Q: What surface of the target does this binder cover?

A: A patch of largely hydrophobic strands, bordered by more polar loops, on deoxyuridine 5'-triphosphate nucleotidohydrolase.

Q: Here is the target sequence: MKSVDLKILDARMREYLPAYATPGSAGLDLRACTEASLVIEPGQTVLVPTGLAIHIGDPRYAAMILPRSGLGHKHGIVLGNLVGLIDSDYQGQLMVSTWNRGTQPFTLDPMERLAQLVIVPVQQVAFNVVEDFDASERGAGGFGSTGRG

And the starting binder, a nanobody numbered sequentially along its chain: QVQLVESGGGSVQAGGSLRLSCAASGNISSIQVFGWFRQAPGKEREGVAALLTGGGRTYYADSVKGRFTVSLDNAKNTVYLQMNSLKPEDTALYYCAAVGADRQPDLFRAKDYEYWGQGTQVTVSA

How much of what follows is measured?

A: Nothing: the structures and the effects on binding are all computed, so treat them as plausible guesses.

Q: Suppose R57F is introduced into the binder's CDR2. What happens to binding?

A: It is predicted to improve. R57 forms salt bridges with target D10 and E35 and a hydrogen bond to the C33 backbone, but lies near the target's like-charged R12. F57 instead rests against target T34 and P49. Binder L52 shifts from target P49 to L47, and binder Q32 loses its bond to the target's T45 backbone. Nonpolar packing and relief from repulsion probably outweigh the lost polar contacts. This mutant becomes the parent sequence.

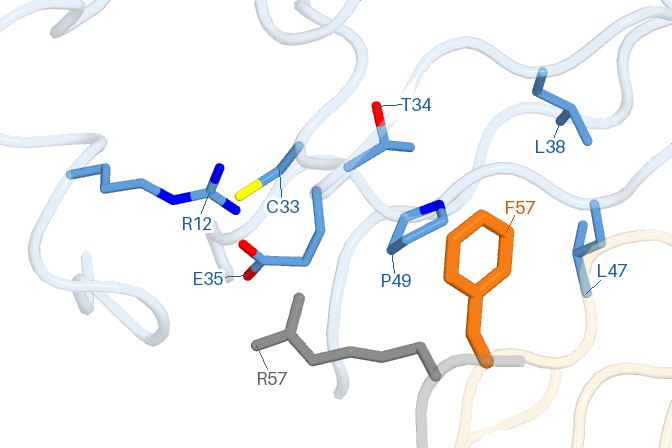
R57F, with the old side chain gray, the new one orange, and target residues including R12, T34, E35 and P49 blue. Here and below, any dashes link polar atoms that lie close in one sampled model; some don't hold up in repeat predictions, and the text doesn't count them.

Q: Relative to the parent sequence, is the D106L mutant tighter or looser?

A: Much looser, by prediction. D106 in CDR3 lies against target Y90, and the mutant cannot be placed reliably. Leucine may suit this polar loop poorly.

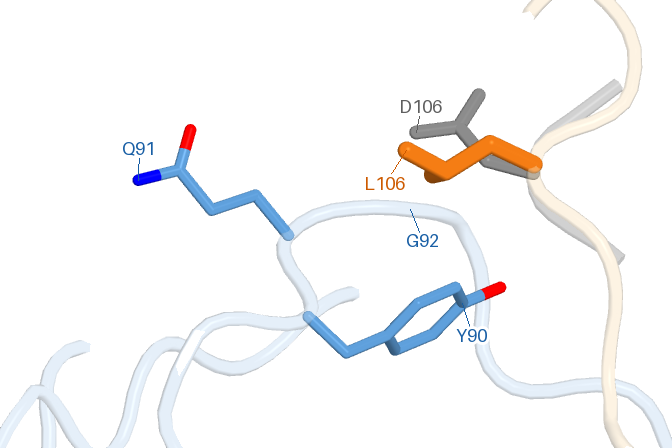
D106L beside target Y90, Q91 and G92.

Q: Categorise L52V, G54L, F57I and D106E together: affinity-enhancing, reducing or neutral?

A: Strongly affinity-reducing in the prediction, with no dependable binding mode. In the parent sequence, L52 meets target L47 and M95, G54 grazes Q44 and V46, F57 covers T34 and P49, and D106 meets Y90. No single mutation can be blamed.

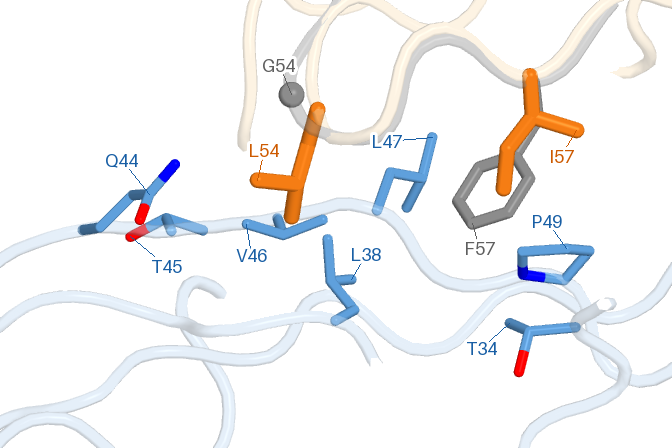
F57I and G54L laid onto the parent's pose, near target T34, Q44, V46 and P49.

Q: What happens if the binder carries Q104F?

A: Predicted binding weakens greatly. Q104 fits against target I86, Y90 and M95 and hydrogen-bonds to the M95 backbone. The mutant has no convincing placement, perhaps because a rigid ring cannot fit where slender glutamine does.

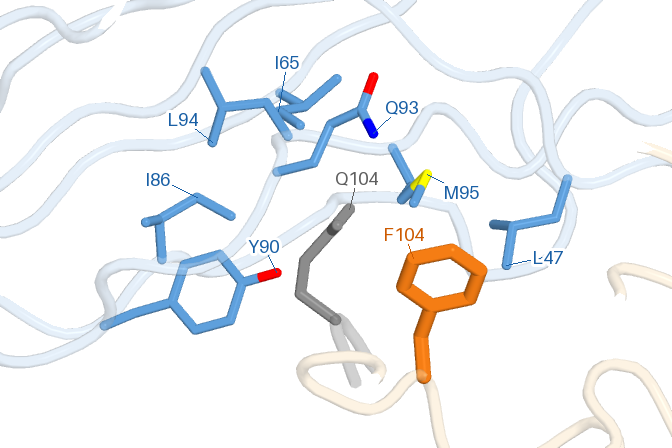
Q104F laid onto the parent's pose, among target I86, Y90 and M95.

Q: Does P105D make a tighter or a looser binder?

A: A far looser one is expected. The binder's P105 backbone hydrogen-bonds to target Y90, while the mutant's position is uncertain. Proline may hold CDR3 in a useful shape that aspartate lets relax.

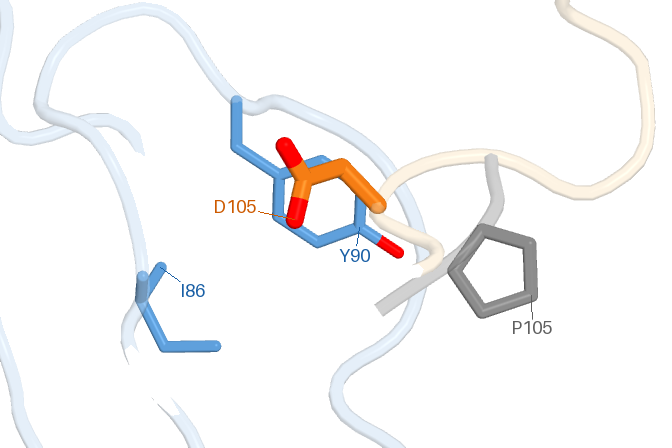
P105D laid onto the parent's pose, near target I86 and Y90.

Q: How would you categorise V33Y in CDR1?

A: As sharply reducing predicted affinity. V33 only brushes target L47, and with tyrosine no trustworthy complex emerges. The ring may be too bulky here.

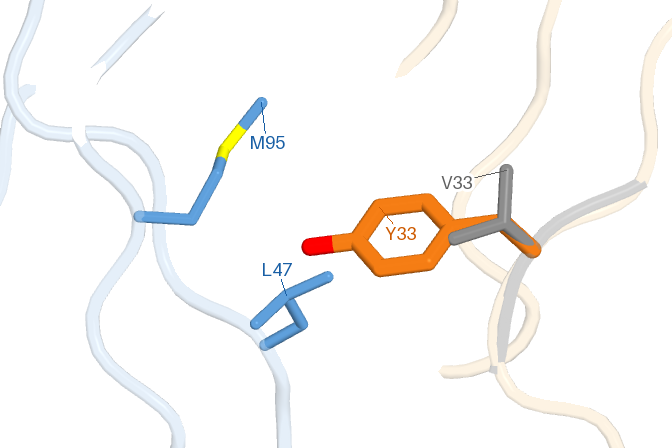
V33Y laid onto the parent's pose, near target L47 and M95.

Q: Suppose the binder gets D106Y. How does binding respond?

A: It is expected to weaken. Where aspartate simply meets target Y90, tyrosine lies along Y90, Q91 and G92 and hydrogen-bonds to the D89 and Q91 backbones. However, binder P105 loses its backbone bond to Y90, so the added contacts may come at the cost of CDR3's seating.

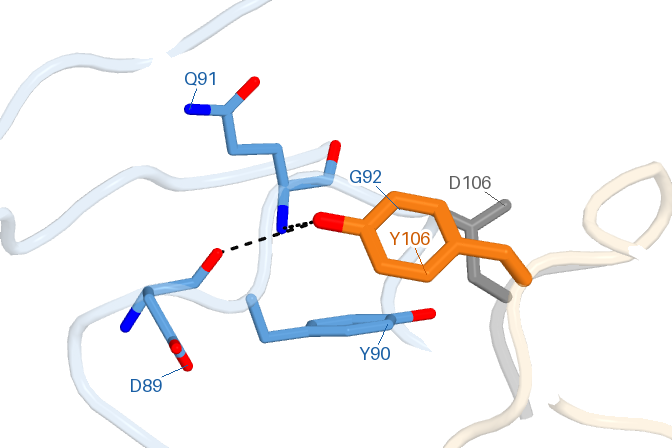
D106Y with target D89, Y90, Q91 and G92.

Q: Is the Y59R mutant tighter or looser than the parent sequence?

A: Far looser, as modelled. Binder Y59 skims target P49 and Q93, and the mutant finds no clear placement. A flexible, charged side chain may be a poor partner for that nonpolar proline.

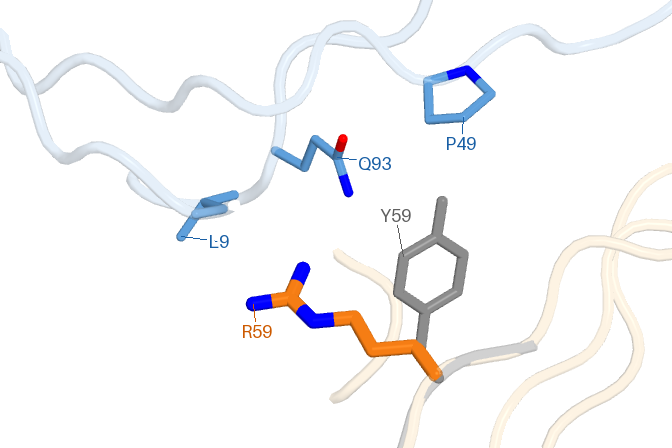
Y59R laid onto the parent's pose, near target L9, P49 and Q93.

Q: Which category does P105F fall into?

A: Affinity-reducing, by prediction. The binder keeps its backbone bond to target Y90 and gains contact with L47, so the contacts don't explain the loss. As with aspartate, proline's rigidity may be missed.

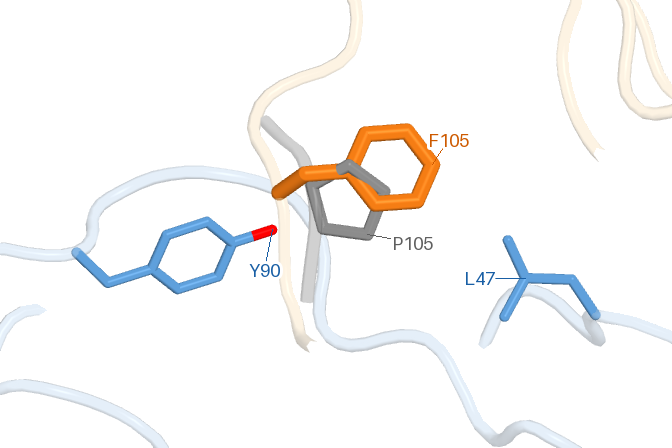
P105F with target L47 and Y90.

Q: What would G54A do to binding?

A: It would weaken it greatly, the prediction says. Binder G54 lightly touches target Q44 and V46, and the mutant has no reliable docked position. Space may be tight, or CDR2 may need backbone angles that favor glycine.

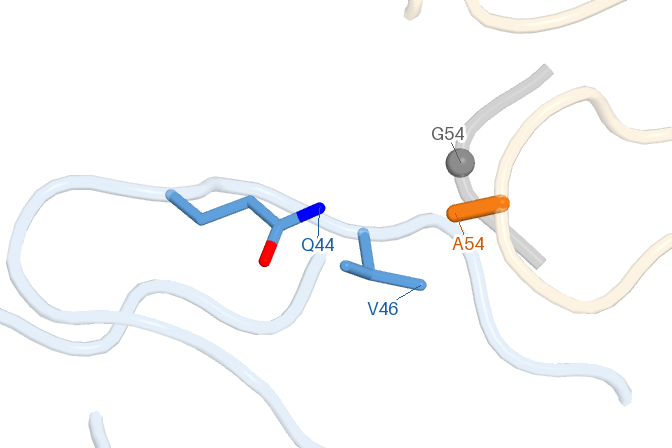
G54A beside target Q44 and V46.

Q: Tighter or looser with Y59F?

A: Tighter, as computed. Tyrosine's glancing contact with target P49 and Q93 becomes firm contact between phenylalanine and P49, although binder Q104 loses its packing against target I86 and Y90. Removing the hydroxyl probably lets the ring settle on the proline. The parent sequence now carries R57F and Y59F.

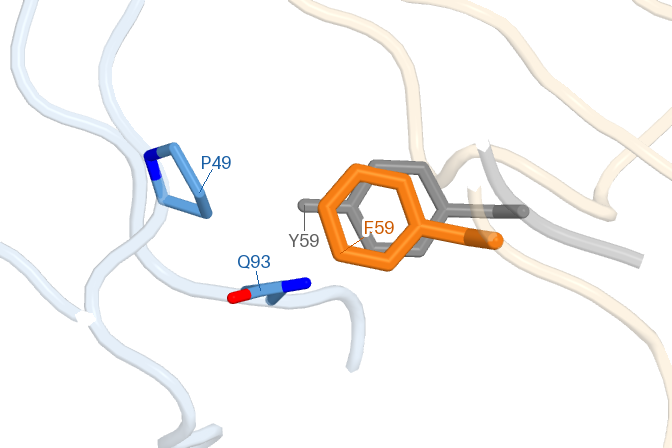
Y59F beside target P49 and Q93.

Q: Categorise the combination of Q32N, G55L, F59I and D106R.

A: It is predicted to be strongly affinity-reducing. In the parent sequence, Q32 brushes target L47, G55 grazes L38 and V46, F59 rests on P49, and D106 on G92. The mutant's arrangement is unresolved, and the mutations' effects cannot be separated.

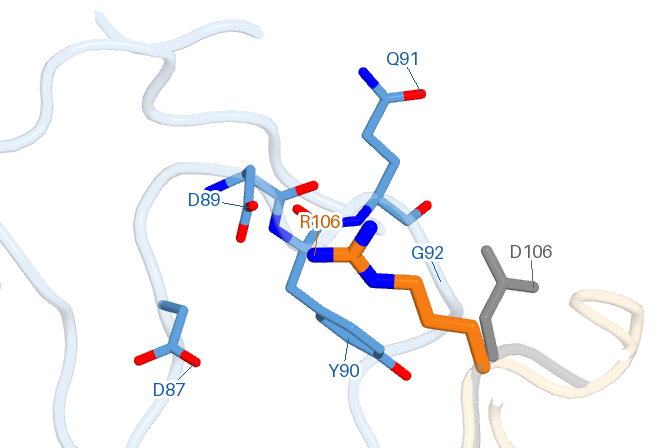
D106R laid onto the parent's pose, near target D87, D89, Y90 and G92.

Q: Suppose Q104T is introduced. What happens?

A: Modelled binding weakens. In this parent sequence Q104 leans on target L47, whereas threonine meets M95. Since phenylalanine also fares poorly, glutamine's reach and flexibility may matter.

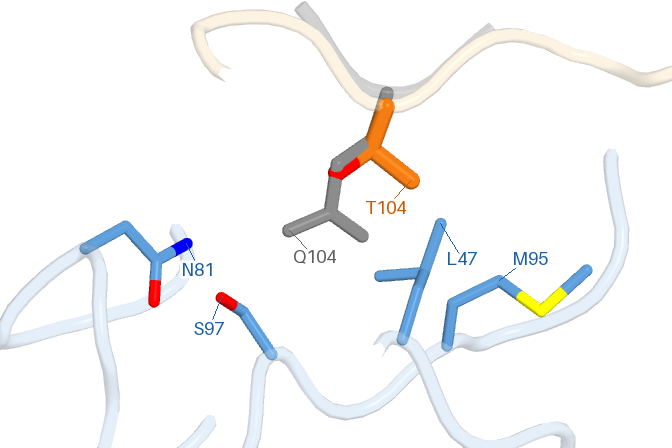
Q104T with target L47, N81, M95 and S97.

Q: Is a mutant with V33I, D102K, R103N and R109K tighter or looser?

A: Tighter, by prediction, and it becomes the parent sequence. I33 sits against target L47, which valine only brushed. R103 has no lasting target contact, but N103 hydrogen-bonds to target N81 and the L85 backbone. Binder Q104 regains target I86 and Y90, and binder D106 gains a bond to the G92 backbone. Positions 102 and 109 make no consistent contact before or after. That points toward V33I and R103N, but neither is tested alone.

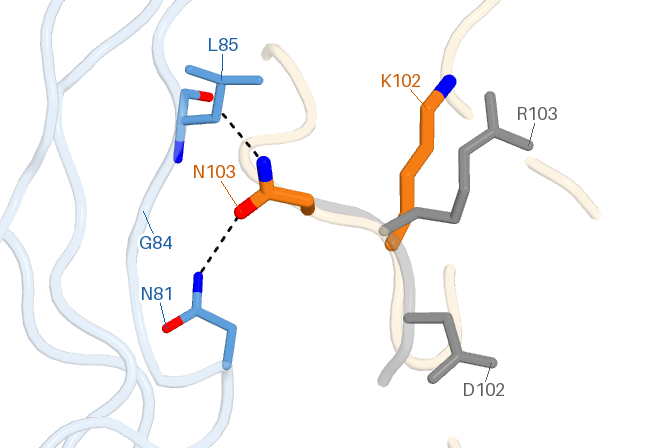
R103N and D102K with target N81, G84 and L85.

Q: How do you categorise I33L, F57I, P105F and D106L together?

A: As greatly reducing expected affinity. In the parent sequence, I33 meets target L47, F57 covers T34 and P49, P105 engages Y90 and M95, and D106 holds G92. The mutant yields no credible complex. P105F and D106L are each unfavorable alone in an earlier parent, but their shares here are unknown.

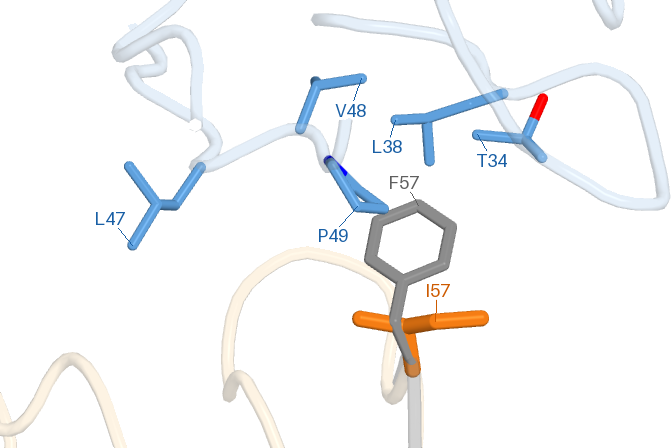
F57I laid onto the parent's pose, near target T34, L47 and P49.

Q: Which design comes out best overall?

A: The one carrying V33I, R57F, Y59F, D102K, R103N and R109K. It is predicted to bind far better than the start, with a confidently modelled interface.

Its sequence is: QVQLVESGGGSVQAGGSLRLSCAASGNISSIQIFGWFRQAPGKEREGVAALLTGGGFTFYADSVKGRFTVSLDNAKNTVYLQMNSLKPEDTALYYCAAVGAKNQPDLFKAKDYEYWGQGTQVTVSA

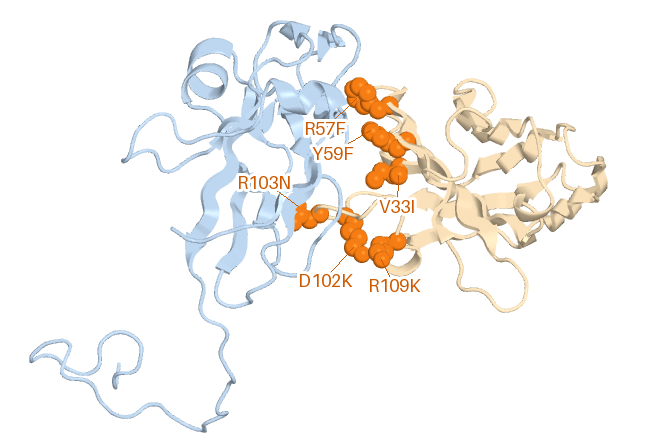
The whole final complex, with the target pale blue, the binder pale orange, and side chains that differ from the start as orange spheres.

Q: So what does this target want from a binder?

A: The predictions favor nonpolar cover for target L47, P49 and M95: phenylalanines at binder 57 and 59 over P49, with the aliphatic I33, L52 and L107 around L47 and M95. In CDR3 they favor a run of hydrogen bonds: N103 to target N81 and L85, Q104 to the M95 backbone, the P105 backbone to Y90, and D106 to the G92 backbone.

They argue against arginine at binder 57 or 59, tyrosine at 33, leucine or tyrosine at 106, and the tested replacements of G54, Q104 and P105. Aromatic rings appear useful over target P49, but at binder positions 104 to 106 they lower predicted affinity, even when they add contacts.